Engineer: A proline sits in a loop between helices at this site, flanked by a glutamate and a threonine. The target is a tetratricopeptide repeat protein from Leptospira, possibly one domain of it, and the binder is a nanobody, numbered sequentially along its chain.

Target: MFRIAEEAYKDRRFYKAAESLRNFLVLYPGNSKKNRVLSLLKDCFLKLDRPEKALEVSLDLYKMEPTGEFGLESYLEAGRLLAKMGEIDQAKQIFSSICRQSYSRAMAEKAALEFSGIDLLSDGEESSPEGESCREK

Starting nanobody: EVQLVESGGGLVQPGGSLRLSCTASGMISSDNAMGWYRQAPGNQRELAATITSEGNINYADSVKGRFTISRDKNTVYLQMNSLKPEDTAVYYCHLAEIPSLLDPQFYWGQGTQVTVSS

The two are predicted to dock like this:
Amino acid sequence: MFRIAEEAYKDRRFYKAAESLRNFLVLYPGNSKKNRVLSLLKDCFLKLDRPEKALEVSLDLYKMEPTGEFGLESYLEAGRLLAKMGEIDQAKQIFSSICRQSYSRAMAEKAALEFSGIDLLSDGEESSPEGESCREK
Amino acid sequence: EVQLVESGGGLVQPGGSLRLSCTASGMISSDNAMGWYRQAPGNQRELAATITSEGNINYADSVKGRFTISRDKNTVYLQMNSLKPEDTAVYYCHLAEIPSLLDPQFYWGQGTQVTVSS
């Protein structure tokens, strides 16, 4: 079943791939491939220009591993999607959350850059010191 | 409010076993992850094992096959087998509580020392 979805994705049949992946999640809710299924489902929704659905999937991926690097990457992506959708305060909240987590310096640095980029556009001047507002909490 | 009570550390010879336990008390959201992080002297705290409320398990590569995490509601257990000197660290119980995906809350235990020495 998962292979069918991968082949549909490779054939650029993203709607069919997403449908197959959703069916897999319903039939096998505890399967060890769940993170790979959700990752591919997220990519399908991005290709289908459905950022709101990709956001939902990114948050589900985060929930599976909220303190690990895989989950934090998904959470960072959720913040980026929210920013693209104009939800700036929510995007900043996500980036701040990642920045405060000391488990991954690389992820905290990525989140601080994303936070600063959004804040810079809001005022056009010294919006905040690098990373300091991001870790404020 | 939320409190983590951990136990089970100690001194053990290489090849030995220890079992850690941690109980989370208080009001805990249904969406959460519990687990164990460890910190050797001079190093950063790193993941050892986590398990979500839905049963999703994640292990560090360095402990996979030797450590087993399990969970009974708000109590998490870490069975550590085939212990090596490099497993020597303070082991911290961790709770990631996700009442809202925009406002996760993180809690840490006091830590329990595990020492693997001949």

How do they meet?

Analyst: That proline is the target's P66, and the nanobody's A33, A96 and I98 gather around it. CDR2 meets the neighbouring M64 and E65, while CDR3 reaches across the target's helices. All structures and outcomes here are model predictions, so experiments could show something different.

Engineer: What does the nanobody substitution F106L do?

Analyst: It is predicted to weaken binding. F106, in CDR3, rests against the target's T67 and Q101, and the mutant cannot be placed reliably. Leucine is hydrophobic too, but probably cannot cover the same surface as a flat ring.

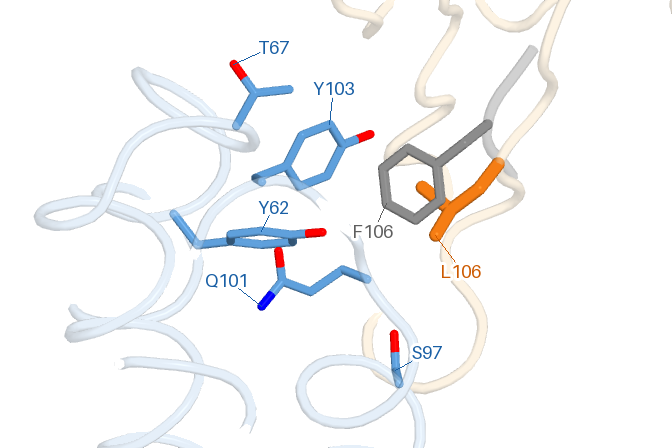
F106L near the target's T67 and Q101, with the old side chain gray, the new one orange and target residues blue. In every panel, a dashed line is a polar contact in that particular model; the text counts only contacts that most of the models share.

Engineer: And T52W+P104I?

Analyst: Computed binding goes down. T52 in CDR2 lies against the target's M64, while P104 in CDR3 only grazes Y62, Y75 and S97. No dependable arrangement emerges. Tryptophan may be too bulky, or losing proline may loosen CDR3.

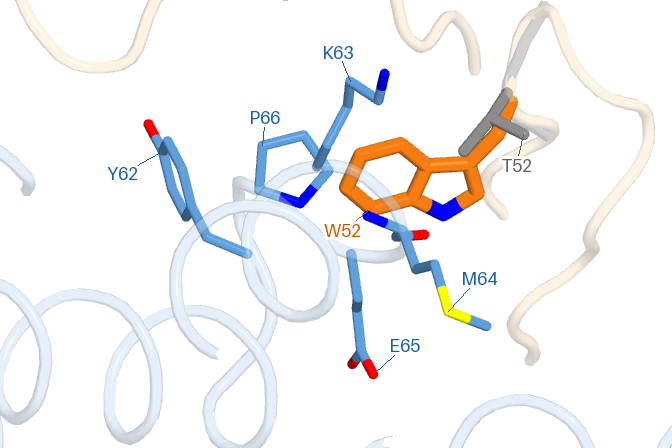
T52W laid onto the earlier pose, near the target's K63, M64 and E65.

Engineer: What about E54K+A96P?

Analyst: The pair is predicted to weaken binding, and leaves the docking uncertain. E54 in CDR2 brushes the target's K34, so lysine could bring like charges together. A96 in CDR3 touches P66, and proline there could distort the nanobody's backbone. Either might be responsible.

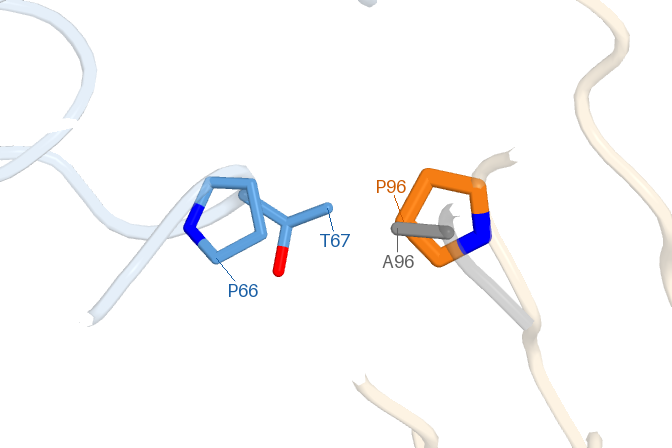
A96P laid onto the earlier pose, beside the target's P66 and T67.

Engineer: How does A96F+L101V+P104I fare?

Analyst: Computed binding drops, with no trustworthy structure. Phenylalanine may crowd the target's P66, where alanine fits. L101 in CDR3 lies across the target's L59, Y62 and K63, with a backbone hydrogen bond to Y75. Valine shortens that side chain, but its effect cannot be separated from those at 96 and 104.

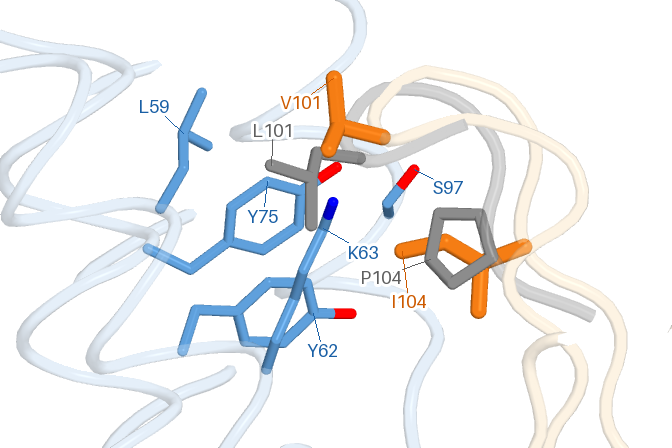
L101V and P104I with the target's L59, Y62, K63, Y75 and S97.

Engineer: What happens with T52N?

Analyst: It is predicted to strengthen binding, and becomes the best design so far. Threonine simply leans on the target's M64, whereas asparagine hydrogen-bonds to the backbone of K63 and M64. Its amide seems well suited to the exposed backbone where this helix ends.

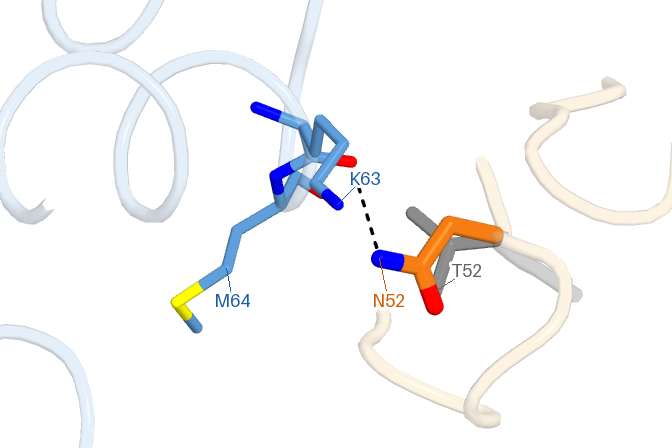
T52N beside the target's K63 and M64.

Engineer: And N58E on top of that?

Analyst: Computed binding falls sharply. N58 in CDR2 touches the target's E65 and hydrogen-bonds to it. The mutant has no credible pose, but the likely cause is that glutamate replaces a hydrogen-bond donor with a negative charge facing another negative charge.

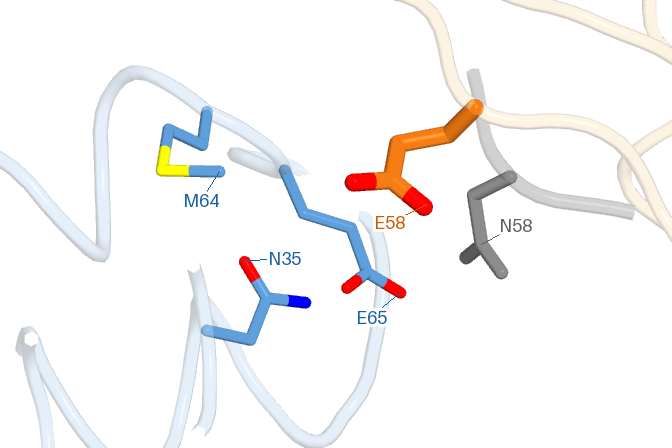
N58E near the target's N35, M64 and E65.

Engineer: What does D31Y+I98S+P104V give?

Analyst: It is predicted to weaken binding relative to the T52N design. D31 in CDR1 forms a salt bridge with the target's K63, and I98 in CDR3 covers K63 and P66. Tyrosine removes the charge, serine removes hydrophobic bulk, and valine replaces a rigid proline. The mutant's placement is unresolved, so the blame is too.

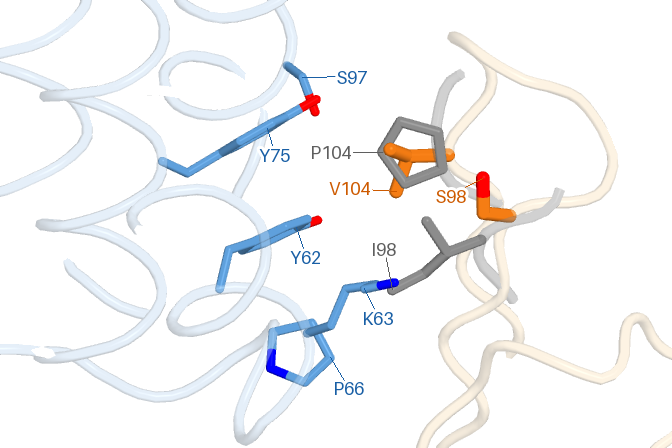
P104V and I98S laid onto the earlier pose, near the target's Y62, K63, P66, Y75 and S97.

Engineer: How about N52M+L102D+F106L?

Analyst: Computed binding goes down a long way, and no convincing complex forms. Methionine cannot reproduce the side-chain hydrogen bonds of N52. L102 in CDR3 sits against the target's Q90 and I94, where burying an aspartate would probably be costly. F106L is already unfavourable alone.

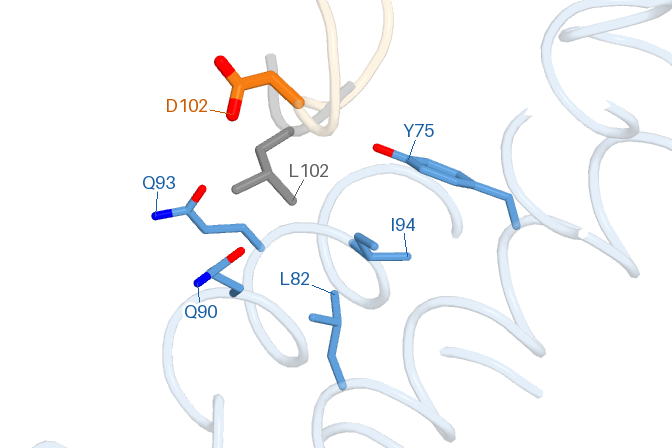
L102D laid onto the earlier pose, among the target's Y75, L82, Q90, Q93 and I94.

Engineer: What comes of A96V+L101T?

Analyst: This mutant is predicted to strengthen binding and is now the best design so far, with T52N retained. V96 keeps alanine's contact with the target's P66 and also reaches T67, which the nanobody's F106 stops touching. T101 gives up leucine's packing on Y62 and K63 but keeps L59 and the backbone hydrogen bond to Y75. Valine may fill a small gap, though neither substitution is tested alone.

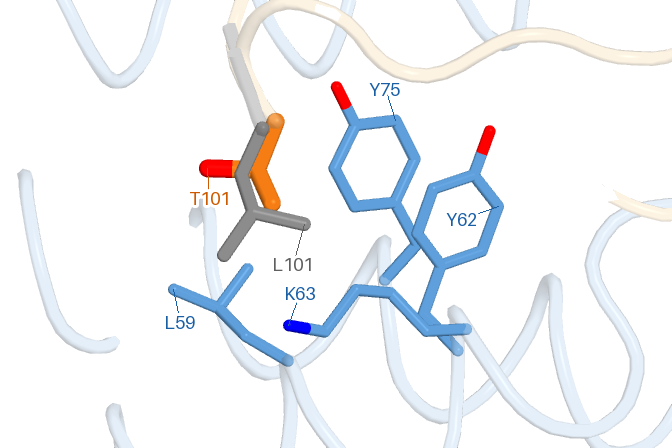
L101T with the target's L59, Y62, K63 and Y75.

Engineer: And A33I+T101I+L102I?

Analyst: A large fall in computed binding follows, with no reliable pose. A33 in CDR1 sits against the target's P66, where isoleucine may not fit. The other substitutions remove the hydroxyl of T101 near L59 and shift the branch point of L102 against Q90, Q93 and I94. Hydrophobicity alone apparently does not ensure a fit.

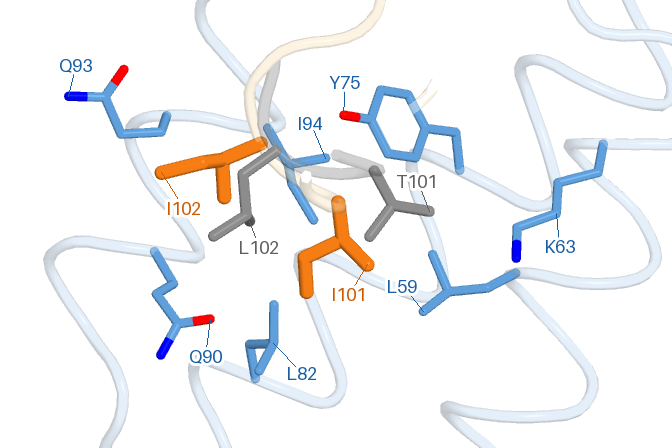
L102I and T101I near the target's L59, Y75, Q90, Q93 and I94.

Engineer: What about D31I+E54G+S100N?

Analyst: Computed binding goes up, so all three substitutions join the best design so far. I31 loses the salt bridge to the target's K63 and finds no lasting contact. E54, by now salt-bridged to K34, becomes a glycine whose backbone hydrogen-bonds to that of M64. Position 100 in CDR3 has no stable partner before or after.

The nanobody also shifts. Its N32 now touches P66 and bonds to the backbone of K63, and its framework Y37 trades packing on T67 for a hydrogen bond to S102. N52 loses its bond to K63, and N58 its bond to E65. Glycine may let CDR2 settle closer, but the gain belongs to the combination.

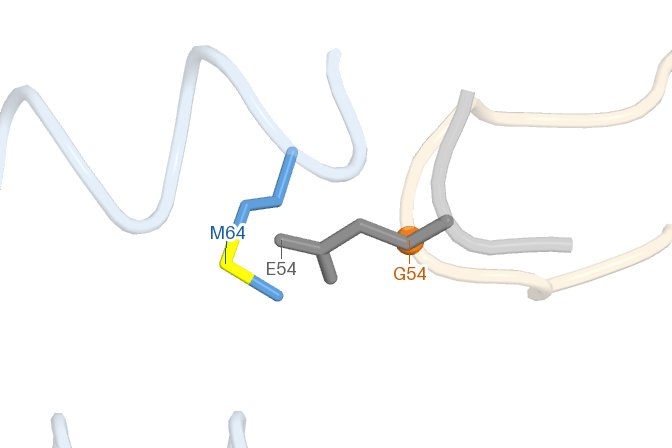
E54G beside the target's M64, with the old binder laid onto the new pose.

Engineer: How does H94F+T101Y+L102H compare?

Analyst: It is predicted to weaken binding greatly. H94 in CDR3 now packs against the target's Y103 and hydrogen-bonds to it, whereas phenylalanine merely skims T67. Y101 keeps L59 but loses K63 and the backbone bond to Y75. H102 only brushes Y75 and Q93, giving up leucine's packing on Q90 and I94 and its backbone bond to Q93. The nanobody's F106 gains contact with Q101, apparently too little to compensate.

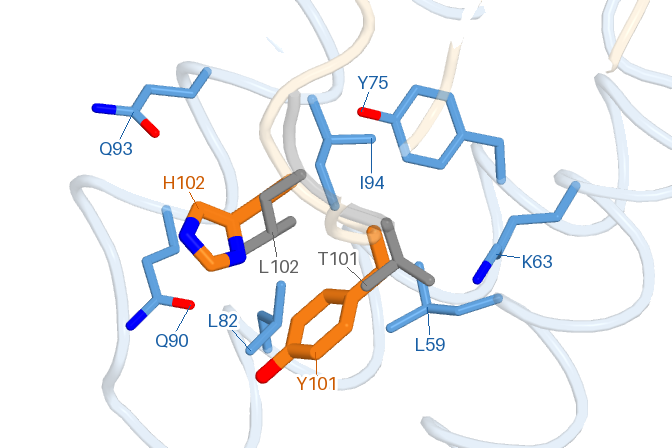
T101Y and L102H near the target's L59, K63, Y75, Q90, Q93 and I94.

Engineer: And N52T+I98F?

Analyst: Computed binding drops steeply, leaving the complex ill-defined. In the shifted pose, N52 lies against the target's E65 and P66 and hydrogen-bonds to both the backbone and side chain of T67. Threonine may be too short for that. I98 nestles against Y62, K63 and P66, where a rigid ring could clash.

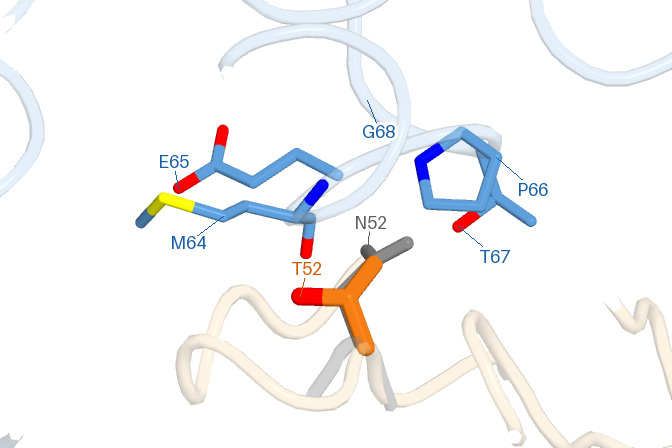
N52T laid onto the earlier pose, beside the target's E65, P66 and T67.

Engineer: What does G54D+I98F do?

Analyst: This pair is predicted to weaken binding severely, and its docking is unclear. Aspartate adds a charged side chain and restricts the backbone where G54 meets the target's M64. I98F recurs, which makes it a suspect without isolating it.

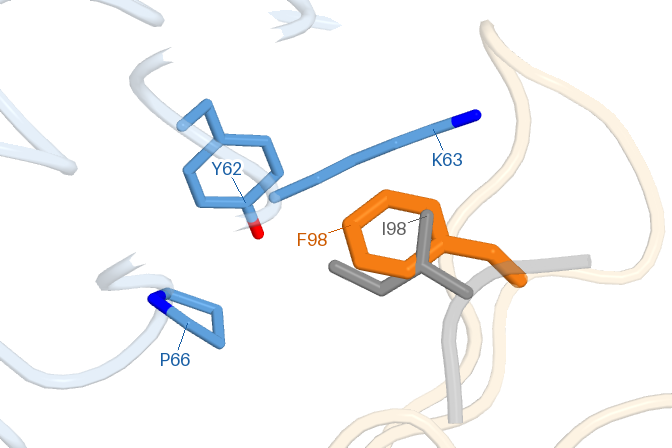
I98F against the target's Y62, K63 and P66.

Engineer: What about N52T+I98F+T101L?

Analyst: Computed binding is far below that of the best design so far. T101 touches the target's L59 and K63 here and keeps its backbone bond to Y75. Restoring the original leucine does not rescue the other two substitutions, and without a dependable structure its own effect is unknown.

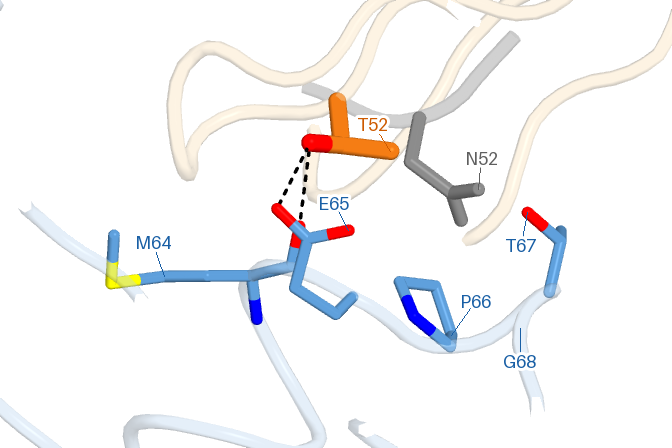
N52T with the target's M64, E65, P66, T67 and G68.

Engineer: Which design is best overall?

Analyst: The one carrying D31I+T52N+E54G+A96V+S100N+L101T. Its computed binding is far stronger than that of the starting nanobody, although the predicted interface is only moderately confident.

Final nanobody: EVQLVESGGGLVQPGGSLRLSCTASGMISSINAMGWYRQAPGNQRELAATINSGGNINYADSVKGRFTISRDKNTVYLQMNSLKPEDTAVYYCHLVEIPNTLDPQFYWGQGTQVTVSS

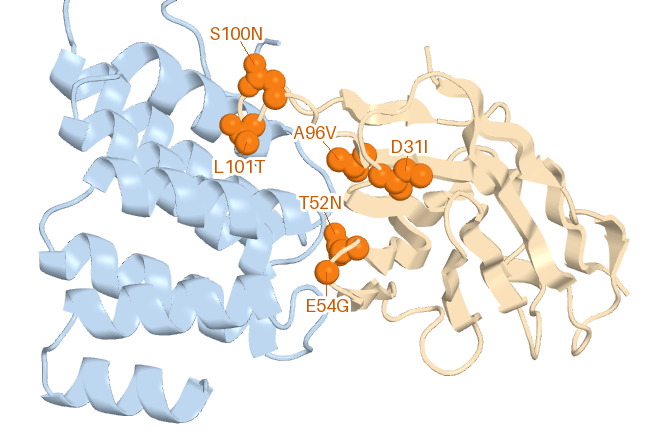
The whole final complex, with the target pale blue, the binder pale orange and side chains that differ from the start as orange spheres.

Engineer: So what does this target want from a binder?

Analyst: The predictions favour compact hydrophobic side chains around the target's P66, supplied by the nanobody's A33, V96 and I98. The stretch from K63 to T67 suits neutral hydrogen-bonding partners: N32, T50, N52, S53, N58 and the backbone of G54. Asparagine at 52 has the clearest support, since it raises computed binding alone.

On the helices, the favoured design sets T101 against the target's L59 and L102 against Q90 and I94, with their backbones bonded to Y75 and Q93 respectively. The nanobody's H94, Y37 and L47 meet Y103. The salt bridges to K63 and K34 appear dispensable in the shifted pose.

The predictions argue against glutamate at 58, near the target's E65, and against leucine in place of F106, at least in the earlier poses. More tentatively, because these changes come only in combinations, they disfavour larger side chains at 33 and 98, aromatics at 52, 96 and 101, and replacing L102 or P104.